Target, an excisionase family DNA binding protein from Kineococcus xinjiangensis: MVGMTRHLDALFDCYGPHLTINDLMAILGVSRATAYKLVQHGEVPAYRVGSSWLILRDEVREHLAAGSNQTGGQPALGEGDSDPA

Starting nanobody, numbered sequentially along the chain: QVQLQESGGGLVQAGGSLRLSCAASGTIFYTQFEGWYRQAPGKEREFVAAILNDGKTIYADSVKGRFTISRDNAKNTVYLQMNSLKPEDTAVYYCAVLEISGISQQVYDYWGQGTQVTVSS

The predicted pose of the binder on its target:
Amino acid sequence: MVGMTRHLDALFDCYGPHLTINDLMAILGVSRATAYKLVQHGEVPAYRVGSSWLILRDEVREHLAAGSNQTGGQPALGEGDSDPA
Amino acid sequence: QVQLQESGGGLVQAGGSLRLSCAASGTIFYTQFEGWYRQAPGKEREFVAAILNDGKTIYADSVKGRFTISRDNAKNTVYLQMNSLKPEDTAVYYCAVLEISGISQQVYDYWGQGTQVTVSS
Repeated sequence: MVGMTRHLDALFDCYGPHLTINDLMAILGVSRATAYKLVQHGEVPAYRVGSSWLILRDEVREHLAAGSNQTGGQPALGEGDSDPA
Repeated sequence: QVQLQESGGGLVQAGGSLRLSCAASGTIFYTQFEGWYRQAPGKEREFVAAILNDGKTIYADSVKGRFTISRDNAKNTVYLQMNSLKPEDTAVYYCAVLEISGISQQVYDYWGQGTQVTVSS
């Protein structure tokens, strides 16, 4: 491995190339039921293979990175002004 | 919002020990992944150690057996115990926290300002 590692990268390097539902629970801090719902609703990338889900570590990592307000550093913007209702 | 404050750096002779602390304050979401990185002059910042939410620890090969990361959840503080220090460990050490909201899947990286560790030969 060469170059800088995002702190997010260090987390995912702890896992093999396929994630289990238990791995998702640990990474996202959610219940088993919530982890299944996220996968089933397409909110976390996964592939249906027979009766099971194939969850690819690198796709989940980049999914989370794309949802970040800051990639590999300090937040780019703090929370902005609240929007009036 | 998480704010990080490192402490415990300083000057120490080769073979000595230091304990770094990283105190976190502010709102903590569902998952927390704490780590230490270091940057020597003229070099890129490199990974040193991390601790996962479930307590599993990870170390760079260069510090295995000499450094120990631990977390005190009651104090919201992460420690890096550095033993058998070598001149090559000289660097600014940064604390980092990965804050994840599992429901909204928002991810935030927070970094401390750094603490200088200088190991004299």

All structures and binding outcomes here come from computation, not measurement.

## Step 1

Q: True or false: with E34Y, L52Y, G102L and D109T, the nanobody is predicted to bind about as well as before?

A: False; predicted binding is far worse, so the starting design remains our template. Originally, L52 in CDR2 rests against target L11 and C14, and G102 in CDR3 hydrogen-bonds to target L28, backbone to backbone. The variant cannot be placed reliably, leaving the culprit unclear.

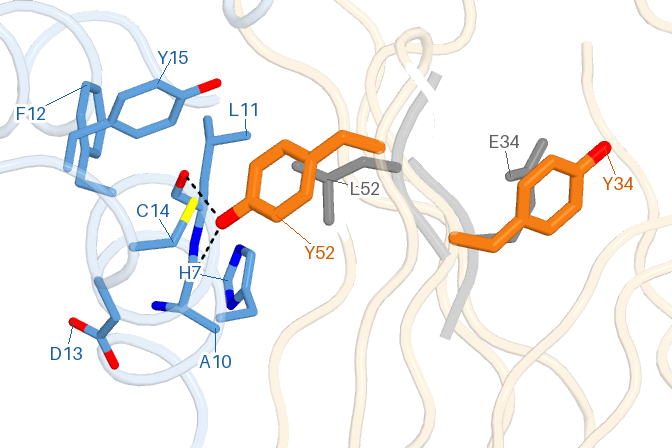
L52Y and E34Y near target H7, L11 and C14, with old side chains gray, new ones orange and target residues blue. The close-ups each come from a single predicted structure, whose polar contacts are dashed; the description keeps to bonds found in a majority of the models.

## Step 2

Q: Would we regret ordering Q105L and V107Y?

A: No, predicted binding improves, and both enter the template. In CDR3, Q105 hydrogen-bonds to target H63 and the E43 backbone; leucine instead nestles against target L28, L38, E43 and V44. Tyrosine keeps valine's contacts with target L64 and S68, reaches L8 and A65, and adds a backbone hydrogen bond to S68. This largely hydrophobic surface seems to reward broader nonpolar coverage.

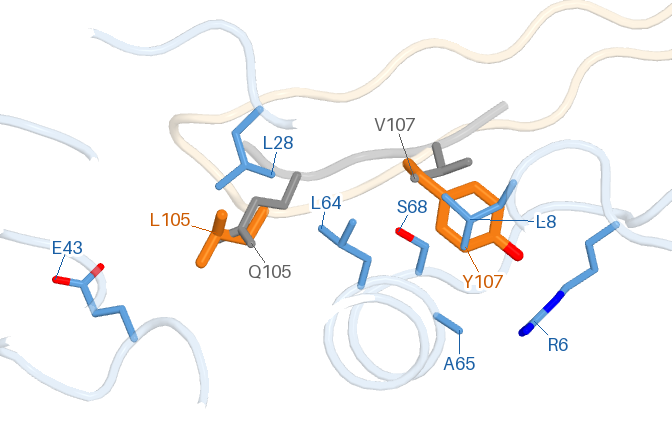
V107Y and Q105L with target L8, L28, E43 and L64.

## Step 3

Q: Is this binder improved by F33K and L105M?

A: It appears not; predicted binding falls sharply, with no dependable pose. In the template, which stays, F33 of CDR1 lies against H7, A10 and L11 of the target's first helix. A charged lysine plausibly suits that patch poorly, though methionine also alters the contact with target L28 and L38.

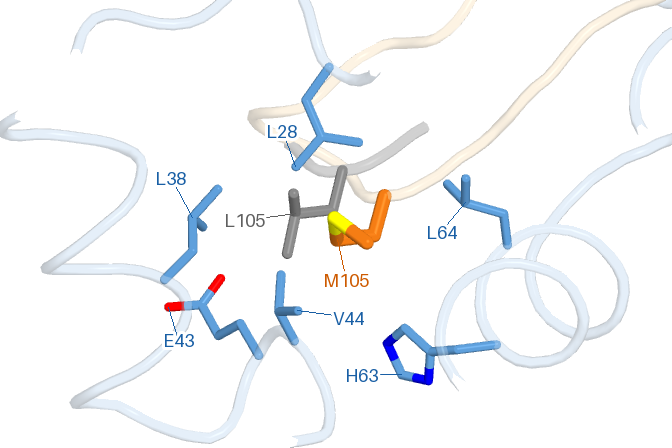
L105M with target L28, L38 and V44.

## Step 4

Q: How does the Y108A, D109E variant compare in predicted affinity?

A: It outperforms the template and replaces it. In CDR3, alanine touches target L77 where tyrosine touched Q70. Glutamate keeps aspartate's hydrogen bonds to the backbone of target H7 and L8, and also reaches R6. An acid suits the exposed amides near a helix's start, and the extra length may help.

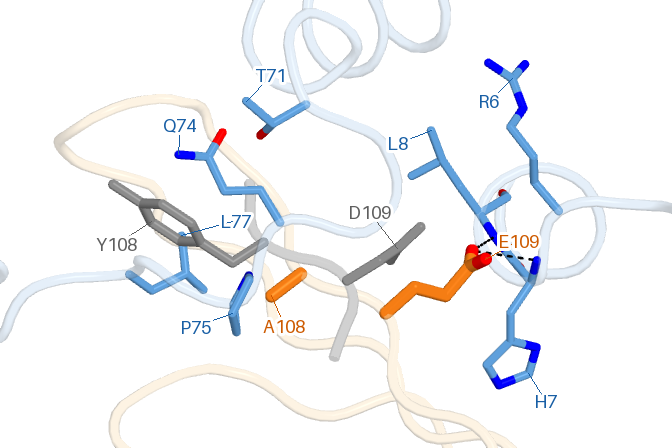
D109E and Y108A with target R6, H7, L8 and L77.

## Step 5

Q: Are F33A and I103L predicted to be an improvement?

A: No, a large step backward, and neither is kept. Alanine removes the ring covering target H7, A10 and L11, while leucine reshapes a CDR3 side chain resting on target D81. The missing ring is the likelier problem, but the pose is too uncertain to tell.

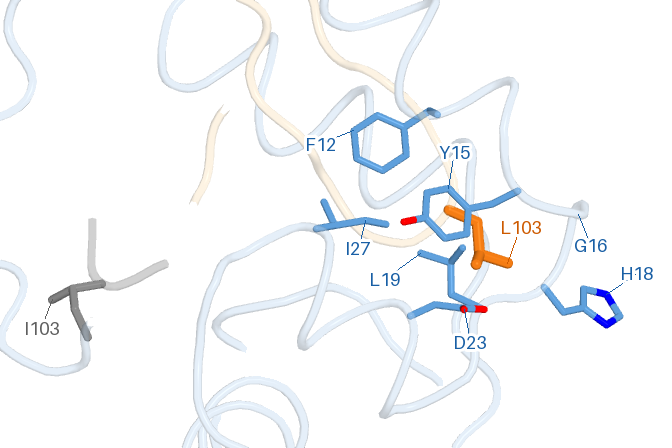
I103L, with the variant laid onto the earlier pose, near target F12, Y15 and I27.

## Step 6

Q: True or false: T31I with F33H leaves predicted binding about the same?

A: False; it is much worse, no reliable pose emerges, and the template stands. T31 in CDR1 hydrogen-bonds to the backbone of target G29, which isoleucine's side chain cannot do. Histidine's smaller, more polar ring may also suit target A10 and L11 less well.

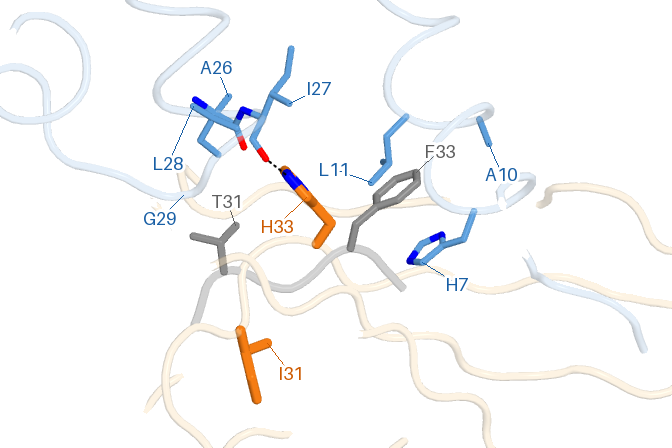
F33H and T31I with target H7, L11 and G29.

## Step 7

Q: Would we regret ordering F33Y and S101G?

A: Probably; predicted binding drops steeply, so we discard both. Tyrosine adds a hydroxyl to the ring beside target L11, and glycine may loosen CDR3 where serine brushes target L28 and L77. Without a trustworthy pose, either could be responsible.

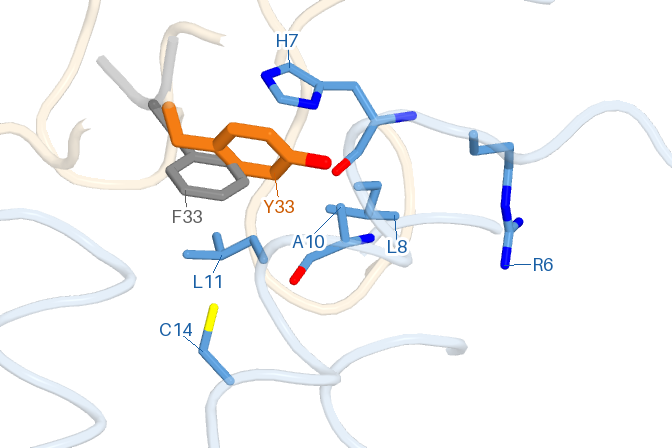
F33Y, with the variant laid onto the earlier pose, near target H7, A10 and L11.

## Step 8

Q: Do F29H, G35N, E99F and I103H improve the binder?

A: Apparently not; predicted binding is far poorer, and none is kept. Binder positions 29, 99 and 103 give up target E79, L77 and D81, respectively. N35 in CDR1 gains a hydrogen bond to target H7, but binder Y37 and A96 lose theirs, suggesting that asparagine displaces existing partners.

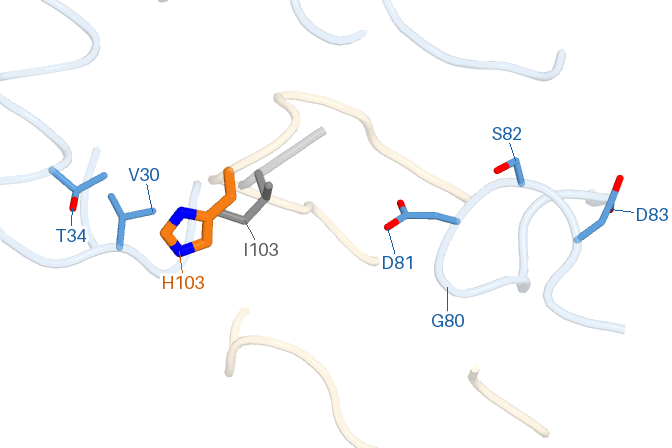
I103H with target T34 and D81.

## Step 9

Q: How does G35E with I103L compare in predicted affinity?

A: It falls far short of the template, which stays, and has no convincing pose. G35 sits just beside target H7, so glutamate, like asparagine, may crowd that spot. The mutation beside target D81 prevents a firm conclusion.

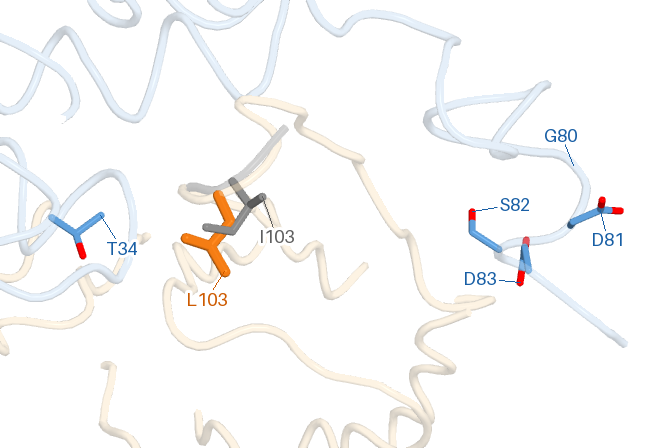
I103L with target T34, D81 and D83.

## Step 10

Q: Are S101G and Y110P predicted to beat the template?

A: No, they are a major setback and are dropped. S101 only skims target L28 and L77, and Y110 skims P75, so contacts explain little. The variant cannot be positioned reliably, perhaps because glycine and proline change how CDR3 folds.

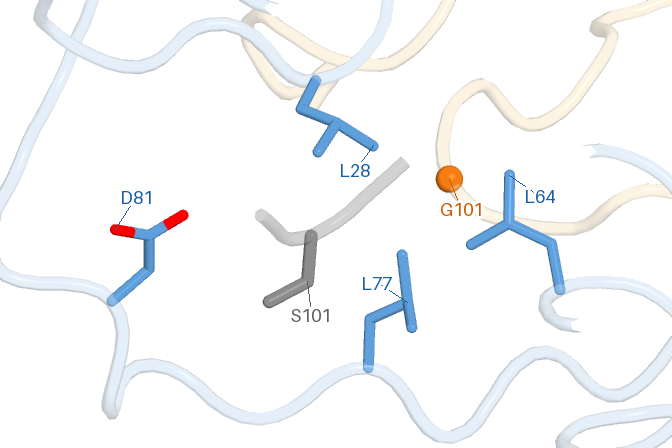
S101G, with the variant laid onto the earlier pose, near target L28 and L77.

## Step 11

Q: True or false: Q32A, N53S, I58A and S104R together leave predicted binding about equal?

A: False; it improves, and this is the new template. A32, S53 and R104 make faint new contacts with target L11 and I27, A26, and D81, respectively, while A58 in CDR2 retreats from target C14. Binder F29 gains target L77, S82 and D83. These modest shifts do not clearly explain the gain.

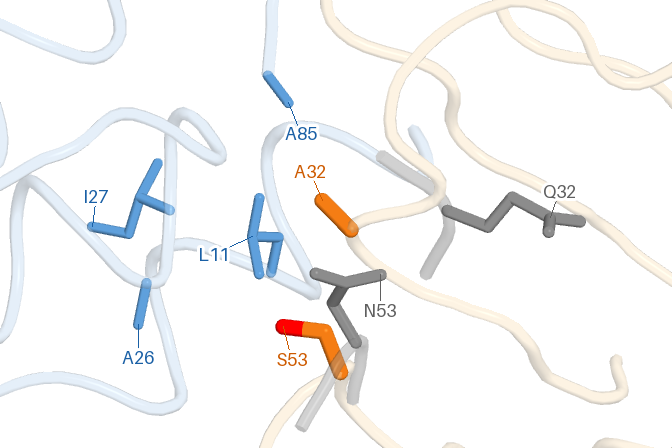
Q32A and N53S with target L11, A26 and I27.

## Step 12

Q: Would we regret ordering F33W and I100V?

A: Probably; predicted binding is far weaker, and we keep neither. Tryptophan still covers target H7, A10 and L11, but framework Y37 loses its hydrogen bond to that histidine. In CDR3, the shorter valine keeps target L28 and loses I27. Too much bulk at one site or too little at the other could be responsible.

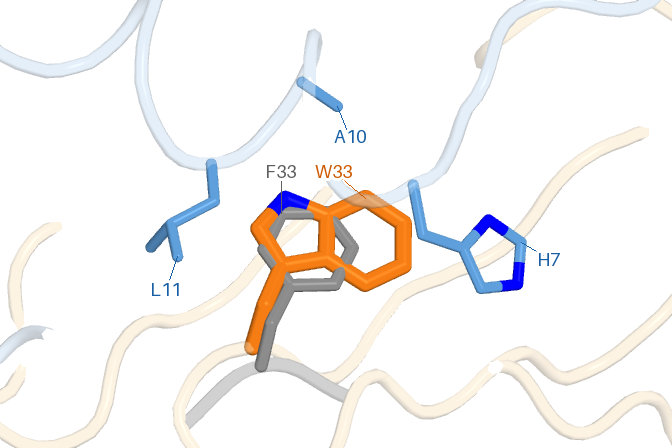
F33W with target H7, A10 and L11.

## Step 13

Q: Is the binder improved by S53D and K56V?

A: It appears not; predicted binding worsens greatly, and the template stays. These CDR2 positions lose their light contacts with target A26 and C14. Binder Y37 also loses its bond to target H7, and F29 its contacts with target S82 and D83, so the effect may be indirect.

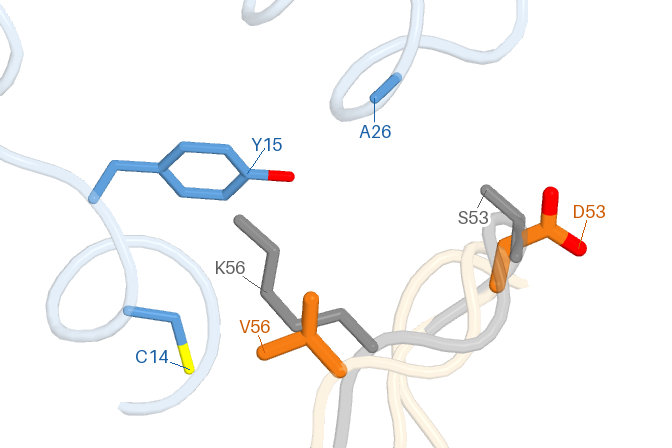
K56V and S53D with target C14, Y15 and A26.

## Step 14

Q: Where do G102H and E109K leave predicted affinity?

A: Far below the template, with no credible pose, so both are dropped. Lysine cannot accept glutamate's hydrogen bonds from the backbone of target H7 and L8, and may be repelled by target R6. Histidine could also distort CDR3 where G102 bonds to target D83.

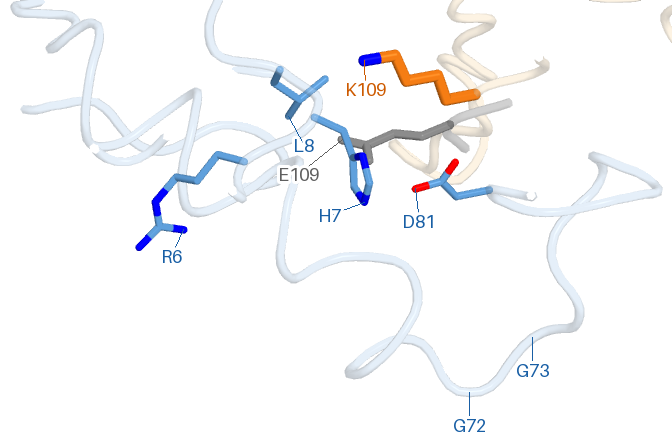
E109K with target R6, H7 and L8.

## Step 15

Q: Are K56R, E99L, Q106T and E109D predicted to be an advance?

A: No, a large retreat; the template is unchanged. R56 gains a salt bridge to target D23, and L99 settles against target L77. However, T106 loses glutamine's hydrogen bond to the backbone of target G67, and D109 loses those to H7 and L8. Aspartate made the latter bonds in an earlier template, so length alone is an incomplete explanation.

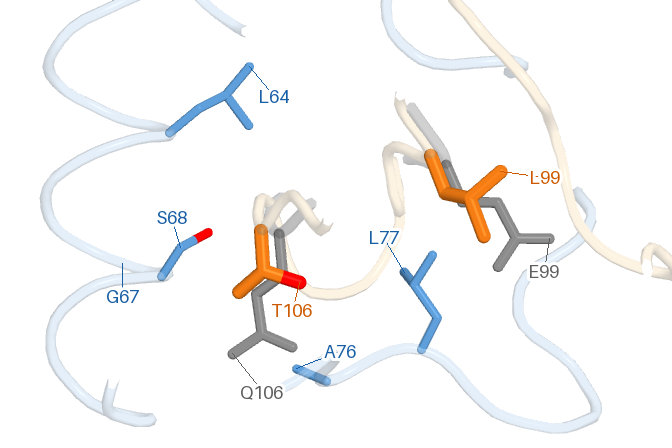
Q106T and E99L with target G67, S68 and L77.

## Step 16

Q: True or false: E34T with L52A is predicted to match the template?

A: False; predicted binding is better, and both are carried forward. T34 in CDR1 grazes target H7, where glutamate had no steady contact. Alanine surrenders leucine's contacts with target L11, C14 and Y15, but binder F33 now reaches C14 and K56 reaches Y15. Smaller side chains may let their neighbors settle closer.

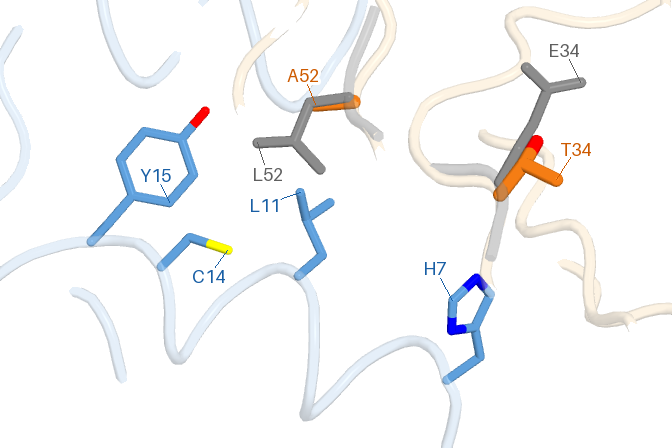
L52A and E34T with target H7, L11, C14 and Y15.

## Step 17

Q: Would we regret ordering L98D and I103K?

A: Probably; predicted binding is much worse, the pose is uncertain, and neither is retained. L98 in CDR3 sits against target H7, L8 and L11, while I103 merely brushes target D83. Burying a charge among those leucines seems the likelier cost.

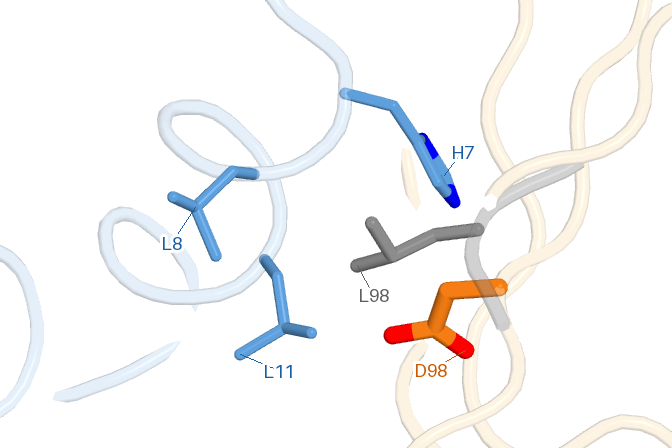
L98D with target H7, L8 and L11.

## Step 18

Q: Do F33R and G102K improve this binder?

A: Apparently not; predicted binding declines steeply, and the template holds. Arginine hydrogen-bonds to the backbone of target I27 and keeps L11, but loses the ring's packing against H7, A10 and C14. Lysine turns glycine's glancing contacts into a bond to the target's G29 backbone and contact with V30. These additions seem not to repay the lost packing.

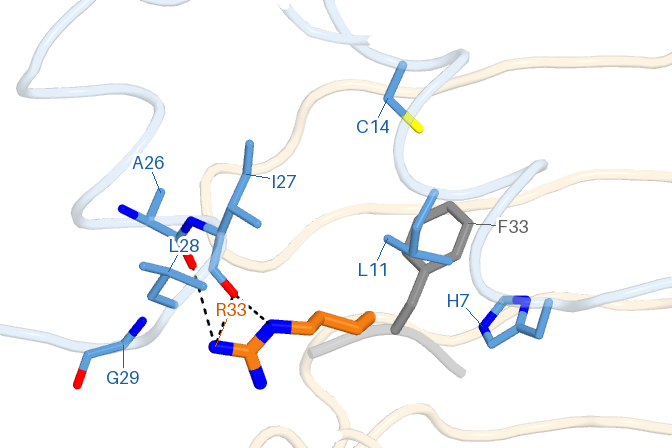
F33R with target H7, L11, C14 and I27.

## Step 19

Q: How does the Y30G, F33A variant compare in predicted affinity?

A: It falls far short and is set aside. Glycine loses Y30's hydrogen bond to the backbone of target A26 and its packing from A26 to G29, save a trace at G29. A33 keeps only its backbone bond to target H7. The pose shifts, suggesting that these CDR1 rings help seat the nanobody.

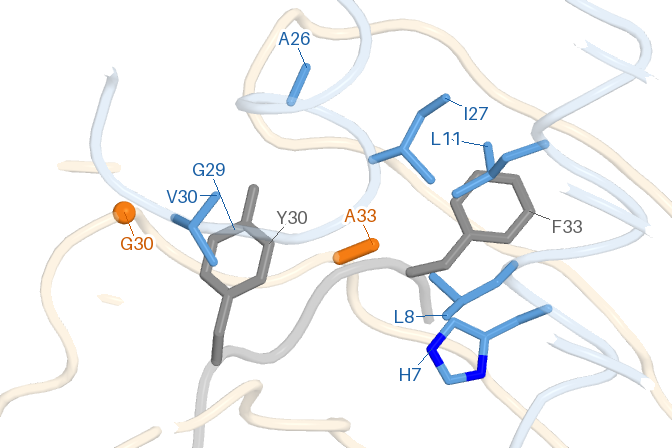
F33A and Y30G with target H7, L11, A26 and G29.

## What the target wants

The best design carries Q32A, E34T, L52A, N53S, I58A, S104R, Q105L, V107Y, Y108A and D109E. It has a confidently modelled interface and is predicted to bind far better than the start.

Final sequence: QVQLQESGGGLVQAGGSLRLSCAASGTIFYTAFTGWYRQAPGKEREFVAAIASDGKTAYADSVKGRFTISRDNAKNTVYLQMNSLKPEDTAVYYCAVLEISGIRLQYAEYWGQGTQVTVSS

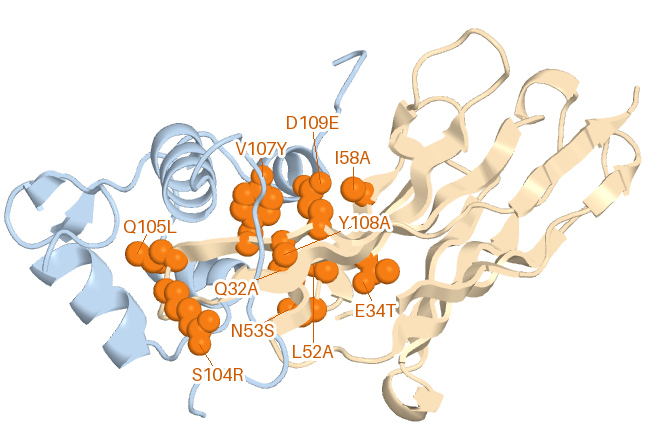
The final complex, with the target pale blue, the binder pale orange and side chains differing from the start as orange spheres.

Mutations always come in groups here, so individual preferences are inferences. The predictions favor enclosing the target's first helix with binder F33 and L98, while Y37 and the backbones of F33, G35 and A96 hydrogen-bond to target H7. Binder E109 supplies an acid for the backbone of target H7 and L8. Every variant replacing F33 fares far worse, even with another aromatic.

They also favor hydrophobic side chains at binder I100, L105 and Y107, covering the surface around target L28, L38 and L64. At the edges, binder Y30 and Q106 bond to the target backbone, R104 pairs with target D81, and small residues suit binder positions 52 and 58.

The predictions discourage charge at binder 33 or 98, a positive residue at 109, side chains at G35 or G102, and glycine at 101 in the combinations tried. New hydrogen bonds or salt bridges appear to offer little when they cost the existing grip on the target's first helix.